# Designing an antibody Fv against a clostridial cupin domain

The starting design was an antibody Fv set against a cupin domain-containing protein from Clostridia. All structures and binding outcomes here were predicted by computation, and none came from an assay.

Target: MIRRKDELTKVVGPIEGGKGNITRELLIEGDELKNQAKVFAKLSVPVGGSVGLHEHNKDYEVYYILSGKGEVLDGDKIVQVNEGDVVYAINTKHYIENIGDEELVFLAVIINL

Starting Fv: VH: QVQLTESGPGLVAPSQSLSITCTVSGFSVSTYWMHWVRQPPGKGLEWLVVILQDDSSYYNSALKSRLSISKDNSKSQVFLKMNSLQTDDTAMYYCARDSRMDYWGQGTTLTVSS VL: DIELTQSPATLSVTPGDSVSLSCRASQSVENRLHWYQQKSHESPRLLIKYADERESGIPSRFSGSGSGTDFTLSINSVETEDFGMYFCQQNYLMPLTFGGGTKLEIK

Modelled complex:
Amino acid sequence: MIRRKDELTKVVGPIEGGKGNITRELLIEGDELKNQAKVFAKLSVPVGGSVGLHEHNKDYEVYYILSGKGEVLDGDKIVQVNEGDVVYAINTKHYIENIGDEELVFLAVIINL
Amino acid sequence: QVQLTESGPGLVAPSQSLSITCTVSGFSVSTYWMHWVRQPPGKGLEWLVVILQDDSSYYNSALKSRLSISKDNSKSQVFLKMNSLQTDDTAMYYCARDSRMDYWGQGTTLTVSS
Amino acid sequence: DIELTQSPATLSVTPGDSVSLSCRASQSVENRLHWYQQKSHESPRLLIKYADERESGIPSRFSGSGSGTDFTLSINSVETEDFGMYFCQQNYLMPLTFGGGTKLEIK
């Protein structure tokens, strides 16, 4: 099965109490996730927008940055992430904000433990 | 329009506890980091504490045992509690918003004196 | 904790002069250094974020540069309204810390 980019389900709104409206393009969804993942999506964050602070306890999350400039909380550090960077969050709280002047785009995957 | 307003008791005796309130408008305290920063008379700025969107907090290392922060999202308020006040806690106390502290209140003066 | 050292402590200038204020971090903070202005009897005001980005509404005579441990705030052609205190602040590592400040005063 091939899904074309203009056929992706789009969900627009705040995520985890963050700033602004985030566009989630669901790459696979529902039964396609096979109860192995909760999220497999491309996220687009407007300038000044953010995915709010949240925690993973029975799953883990990976962001793969496709474009733009982001800011993440990594333990006690506040770190910039750029195209090609990977954010890995397990047993911790994390947050990402668009700190650039263009849209921040990343792949987000939440895998069940 | 973003606004932050601090309020507090003004004058407090040593060894007492206090609570200082930051009341905000134009944004939600549920979506922004909120900080407390103080400035002793004629001195520089000292960062005290931040509360994050999920109520988790990070504290100034030297003051951690005497400070706590909380918020009430429905009242648009952030609270600083400080125990065991001493005269060197006399300062202007500010609240500020976001990881970059882009908006600040006008400050409230705390004087700790016998 | 990351210590920020600002120099000079005081800078006396005439309106129209151009000046540079220094901030040195005890370890790399990457670009997580911000500059604040505080005029007498006022709250601090964010000027420059991420070392070199002017906050909205800040005049173009203010600029920032640097990365890692060495940072500079430059004011091109100082105006009378610019006199006051300037603080650098890092948000690379908790706990957040401020520099000791530089006082910009009229000569």

Residues are numbered sequentially along each chain, not by an antibody convention.

The light-chain CDR3 lay along target Asp76, Lys77 and Ile78, with backbone hydrogen bonds from light-chain Tyr92 and Met94. Heavy-chain Trp33 rested on target Ile78 and Tyr95. Nearby, target Glu71 drew hydrogen bonds from heavy-chain Ser99 and light-chain Tyr50, and salt bridges from heavy-chain Arg100 and light-chain Arg32. Each new design was compared with the baseline, meaning the best design so far.

## Heavy-chain T31L with light-chain L93R and M94N

Following these changes, the Fv was predicted to bind far less tightly, and no reliable pose emerged. Heavy-chain Thr31 had only grazed the target, but light-chain Leu93 had packed against target Asp76 and Lys77, and light-chain Met94 against Asp76. Making both side chains polar may have spoiled that packing, though no change was tested alone.

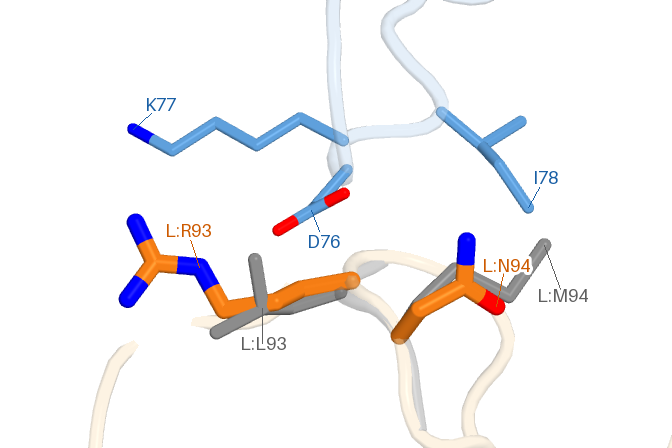
Light-chain L93R and M94N laid onto the earlier pose by target Asp76, Lys77 and Ile78, with old side chains gray, new ones orange and target residues blue. These views use one predicted model apiece and draw its polar contacts as dashes; the text follows the consensus of the predictions, so the two can differ.

## Light-chain L93V

As far as binding went, L93V was predicted to be about neutral. Valine packed against target Asp76 and Lys77 as leucine had, so the longer side chain seemed unnecessary. The baseline stood.

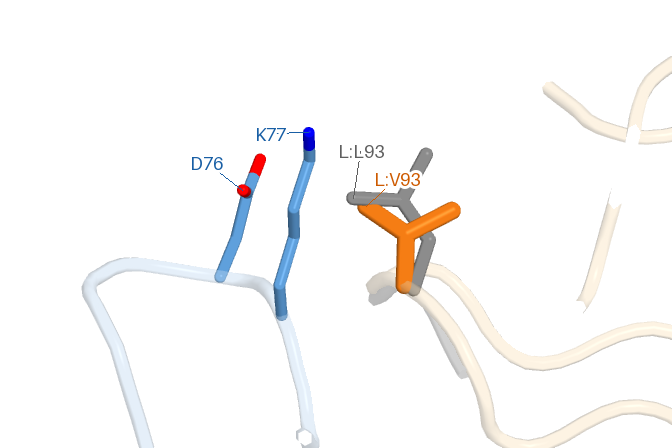
Light-chain L93V beside target Asp76 and Lys77.

## Light-chain Y50L

With Y50L in CDR2, binding was expected to stay roughly level. The tyrosine had hydrogen-bonded to target Glu71 and packed on target Ile99, whereas leucine merely brushed Ile99. That hydrogen bond appeared dispensable, perhaps because Glu71 had other partners. The baseline kept its tyrosine.

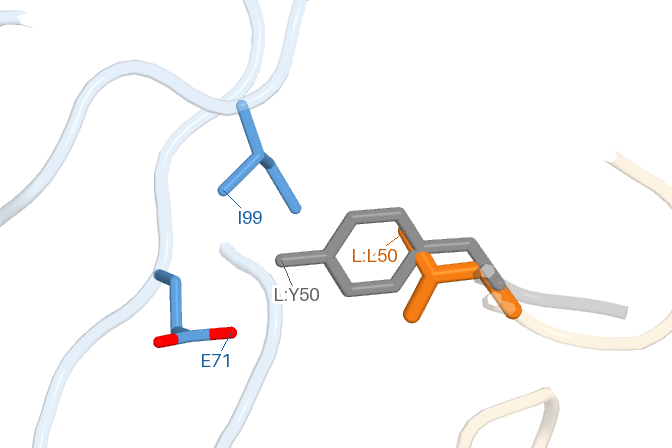
Light-chain Y50L with target Glu71 and Ile99.

## Light-chain R32M

One would expect the R32M design to bind more tightly, and it became the baseline. In CDR1, the arginine had formed a salt bridge with target Glu71 and leaned on target Gln80. Methionine instead packed against target Glu71, Ile78 and Val79. Light-chain Tyr92 also reached Val79, while light-chain Asn91 loosened from Ile78.

A salt bridge must repay the cost of stripping water from its charges. Here a flexible, nonpolar side chain probably earned more by covering the hydrophobic strand.

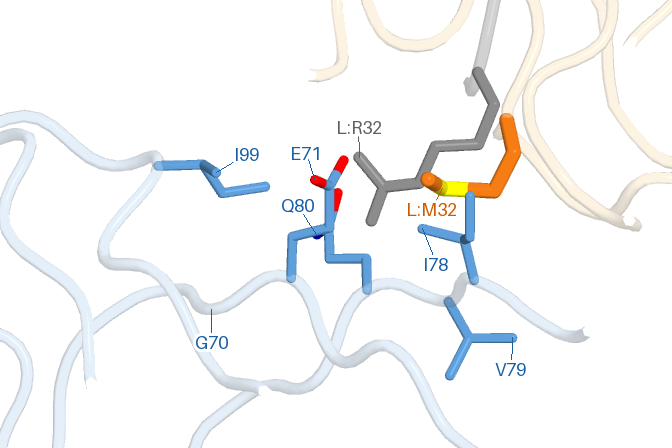
Light-chain R32M among target Gly70, Glu71, Ile78, Val79, Gln80 and Ile99.

## Heavy-chain W33Y with light-chain Y50N

After these changes, predicted binding was far weaker, with no dependable pose. The tryptophan had covered target Ile78 and Tyr95, and the light-chain tyrosine had contacted target Glu71 and Ile99. Both replacements were smaller and more polar, which may have suited those nonpolar surfaces poorly, but their effects could not be separated. Neither was kept.

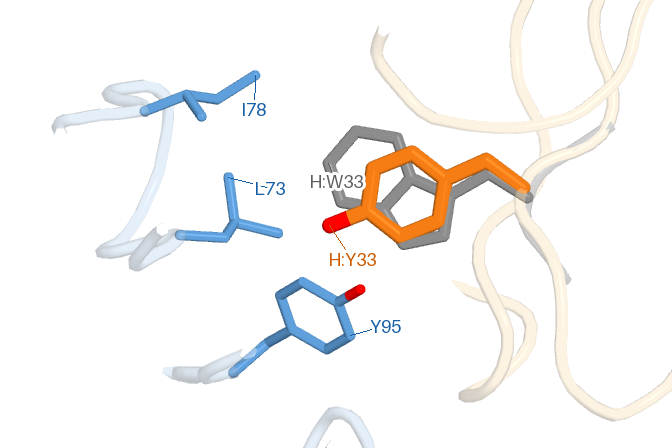
Heavy-chain W33Y laid onto the earlier pose near target Leu73, Ile78 and Tyr95.

## Heavy-chain Q53M with light-chain N91G and M94F

For binding, this combination was predicted to be beneficial, and all three changes entered the baseline. Heavy-chain Met53 packed on target Tyr95, which glutamine had only skimmed. Light-chain Phe94 preserved the backbone hydrogen bond and packing with target Asp76 while extending to target Ile78. Light-chain Gly91, like the asparagine, hardly met the target. Added nonpolar contact was a plausible explanation, although no single change could claim the gain.

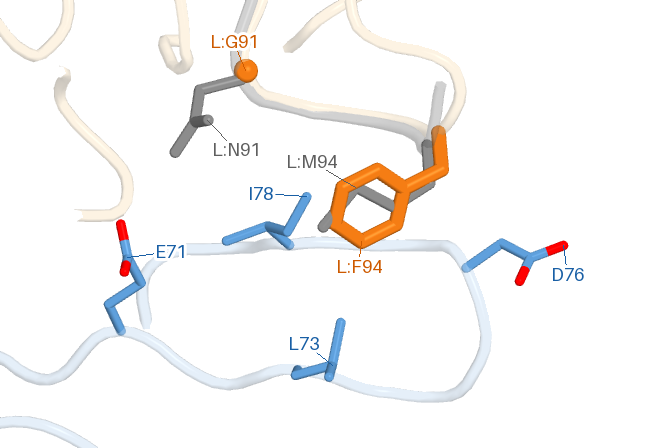
Light-chain M94F and N91G with target Glu71, Leu73, Asp76 and Ile78.

## Heavy-chain D54E and Y58L with light-chain F94W

Binding of this design was expected to fall far below the baseline. Heavy-chain Asp54 had packed on target Leu53 and formed a salt bridge with target Lys93, and heavy-chain Tyr58 had hydrogen-bonded to the backbone of target Gly75. Neither replacement held a steady contact, even though glutamate retained the charge. Heavy-chain Met53 also shifted from target Tyr95 to Leu53.

Light-chain Trp94 reproduced the contacts of phenylalanine, so the visible losses lay in heavy-chain CDR2, without clearing the tryptophan of blame.

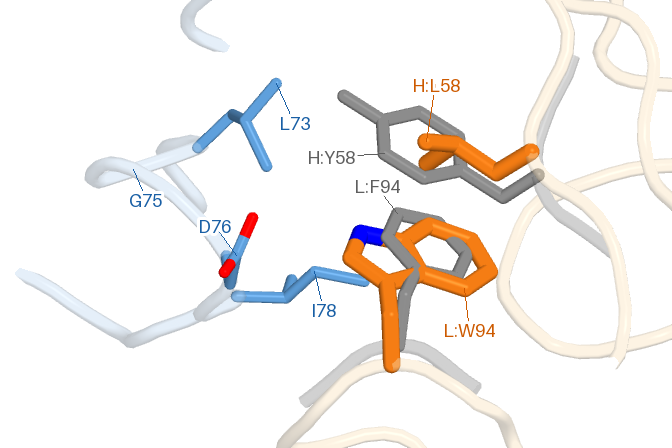
Light-chain F94W and heavy-chain Y58L near target Leu73, Gly75, Asp76 and Ile78.

## Light-chain E30A and Y50K

One would expect this design to bind far more weakly, and it adopted a different pose. Light-chain Glu30 had just grazed target Val79, and alanine made no lasting contact. Light-chain Lys50 hydrogen-bonded to target Thr9 and the backbone of target Glu7, well away from the tyrosine's partners, Glu71 and Ile99. Together the changes made the light chain more positive, which may have disfavored the original fit. The baseline stood.

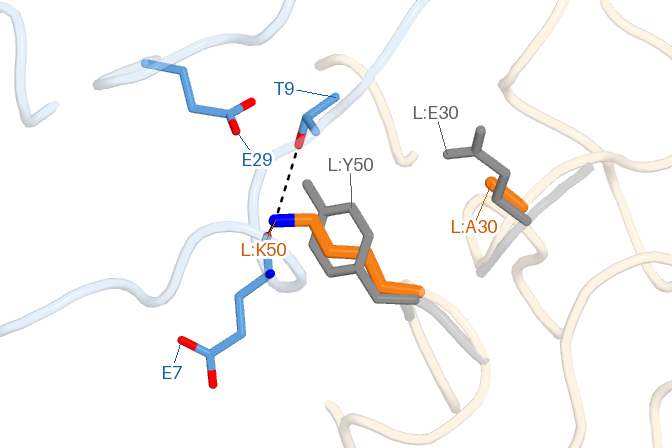
Light-chain Y50K and E30A near target Glu7, Thr9 and Glu29, with the old binder laid onto the new pose.

## Heavy-chain W33M and Y58F

Following these changes, the Fv was predicted to bind more tightly, and both were carried forward. Heavy-chain Met33 covered target Ile78 and Tyr95 as tryptophan had. Heavy-chain Phe58, lacking the hydroxyl, traded the hydrogen bond to target Gly75 for packing on target Asp76.

Elsewhere in the heavy chain, Met53 gained contact with target Leu53. Target Lys19 lost both its salt bridge to heavy-chain Asp98 and its unfavorable closeness to heavy-chain Arg100. The pair may have let the nonpolar surfaces settle together more closely.

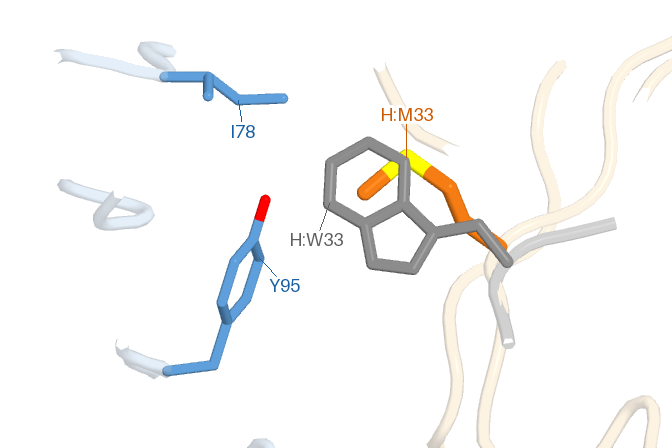
Heavy-chain W33M against target Ile78 and Tyr95.

## Heavy-chain T31D and Y32R with light-chain F94S

These changes were predicted to be severely detrimental to binding, and left no trustworthy pose. Heavy-chain Tyr32 had packed on target Lys19, where arginine could bring charge repulsion, while heavy-chain Thr31 had made only glancing contact. Serine was probably too small to replace the light-chain phenylalanine over target Asp76 and Ile78. Any of the changes could have contributed, and none was kept.

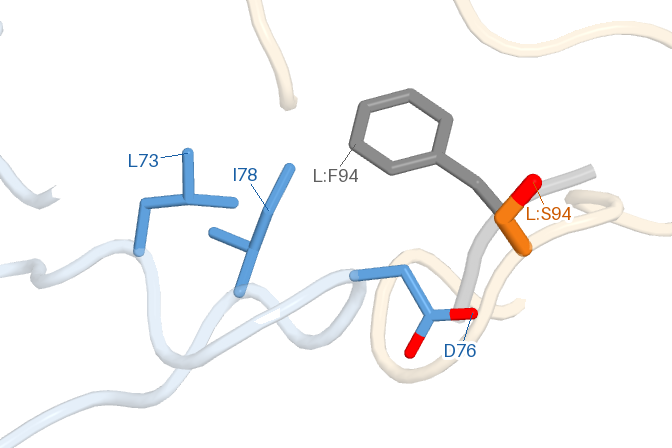
Light-chain F94S with target Leu73, Asp76 and Ile78.

## Heavy-chain D98N with light-chain F94W

With this pair, binding was expected to decrease. Asparagine in heavy-chain CDR3 removed a negative charge close to target Glu97, and light-chain Trp94 again kept the contacts with target Asp76 and Ile78. However, heavy-chain Met33 lost Ile78 and heavy-chain Phe58 lost Asp76. The bulky indole may have crowded these neighbors, although D98N could also have been responsible. The baseline stood.

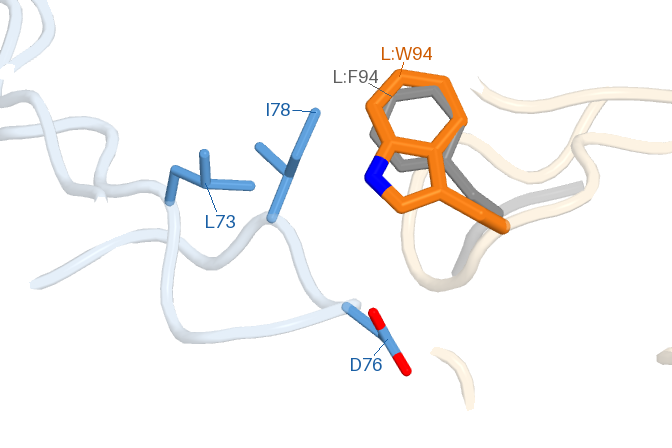
Light-chain F94W beside target Leu73, Asp76 and Ile78.

## Light-chain G91N and F94R

One would expect weaker binding from this design too. Light-chain Asn91 only brushed target Ile78, as glycine had. Light-chain Arg94 added a salt bridge with target Asp76 and a hydrogen bond to the backbone of target Gly75, and light-chain Tyr92 gained a hydrogen bond to target Lys77.

Yet Arg94 and heavy-chain Met33 both failed to pack on Ile78, and heavy-chain Phe58 left Asp76. The new polar bonds apparently did not repay the lost packing, and the pair was dropped.

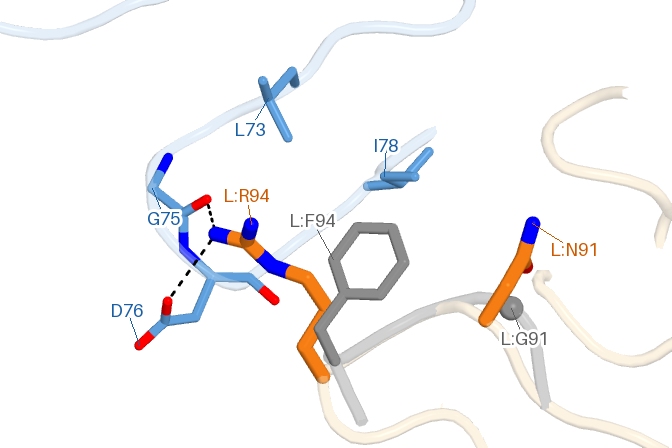
Light-chain F94R and G91N with target Leu73, Gly75, Asp76 and Ile78.

## Light-chain E53D

Following E53D, the Fv was predicted to bind about as tightly as the baseline. The shorter aspartate lost the salt bridge to target Lys69 and only grazed target Ile99, suggesting that the bridge contributed little. Glutamate stayed.

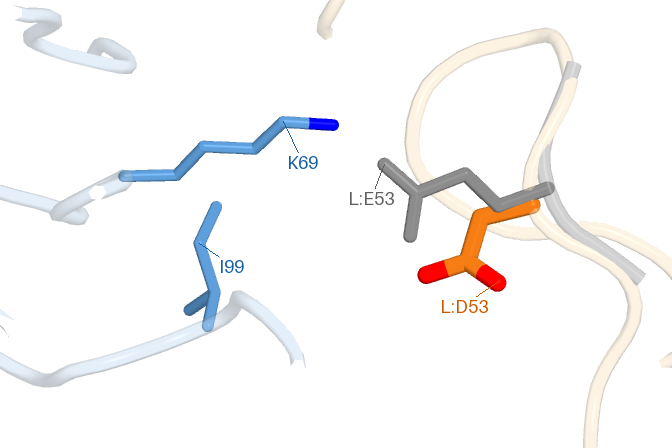
Light-chain E53D near target Lys69 and Ile99.

## Heavy-chain S57A with light-chain F94M

In terms of binding, this pair was predicted to be roughly neutral, leaving the baseline in place. Heavy-chain position 57 made no stable contact in either form. Light-chain Met94 matched phenylalanine's backbone hydrogen bond and its packing on target Asp76 and Ile78, so an aromatic ring did not seem essential there.

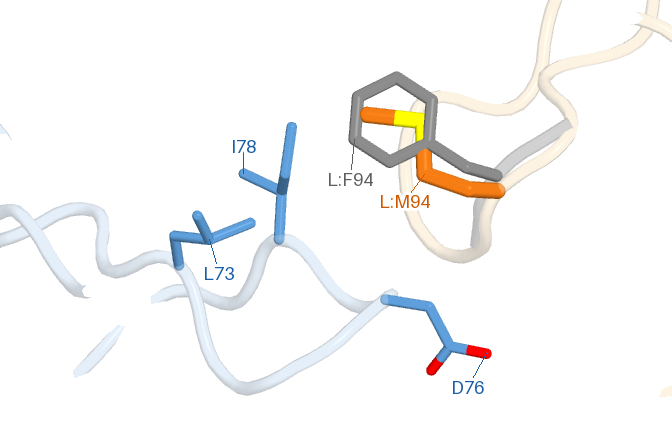
Light-chain F94M with target Leu73, Asp76 and Ile78.

## Heavy-chain T31Q with light-chain L93Y

With these changes, binding was expected to remain about level, and neither was adopted. Heavy-chain Gln31 reached farther than threonine, hydrogen-bonding to the backbone of target Gly18 and packing on target Lys19. Light-chain Tyr93 kept leucine's packing and added a hydrogen bond to target Asp76. Light-chain Met32 and Tyr92 lost target Val79, however, which may have offset the gains.

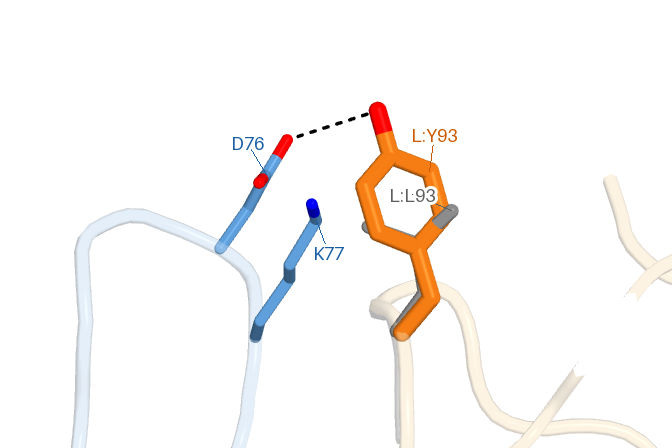
Light-chain L93Y beside target Asp76 and Lys77.

## The resulting Fv

The best design combined heavy-chain W33M, Q53M and Y58F with light-chain R32M, N91G and M94F. It was predicted to bind far better than the starting Fv, with a confidently modelled interface.

Final Fv: VH: QVQLTESGPGLVAPSQSLSITCTVSGFSVSTYMMHWVRQPPGKGLEWLVVILMDDSSFYNSALKSRLSISKDNSKSQVFLKMNSLQTDDTAMYYCARDSRMDYWGQGTTLTVSS VL: DIELTQSPATLSVTPGDSVSLSCRASQSVENMLHWYQQKSHESPRLLIKYADERESGIPSRFSGSGSGTDFTLSINSVETEDFGMYFCQQGYLFPLTFGGGTKLEIK

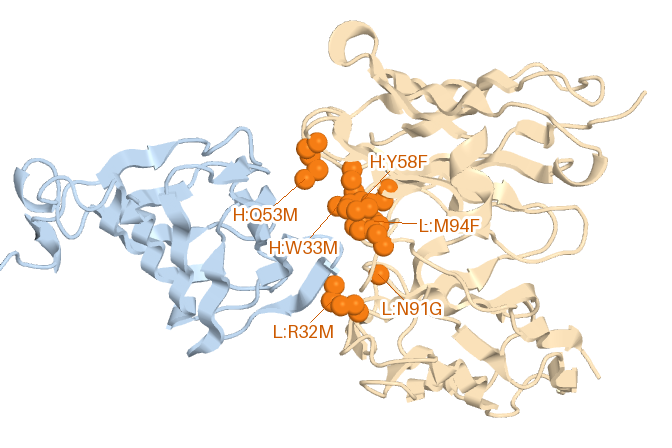
The whole final complex, with the target pale blue, the Fv pale orange and side chains that differ from the start as orange spheres.

## What this target wants from a binder

The predictions favored nonpolar coverage of target Ile78, Val79 and Tyr95. Methionine at light-chain position 32 had the clearest support, having improved the design alone. Methionines at heavy-chain positions 33 and 53, phenylalanine at heavy-chain 58 and glycine at light-chain 91 succeeded in combinations. Light-chain position 94 suited phenylalanine or methionine, whereas tryptophan, arginine, serine and asparagine appeared only in poorer designs, always alongside other changes.

Around that packing, the favored design kept backbone hydrogen bonds from light-chain positions 92 and 94 to target Ile78 and Asp76. It also kept heavy-chain Tyr32 on target Lys19, and salt bridges from heavy-chain Asp54 to target Lys93 and heavy-chain Arg100 to target Glu97.

Light-chain positions 93 and 53 allowed some freedom. Light-chain position 50 tolerated leucine, but designs with asparagine or lysine there fared far worse. Above all, the predictions argued against giving up packing around target Ile78 to gain a salt bridge or hydrogen bond.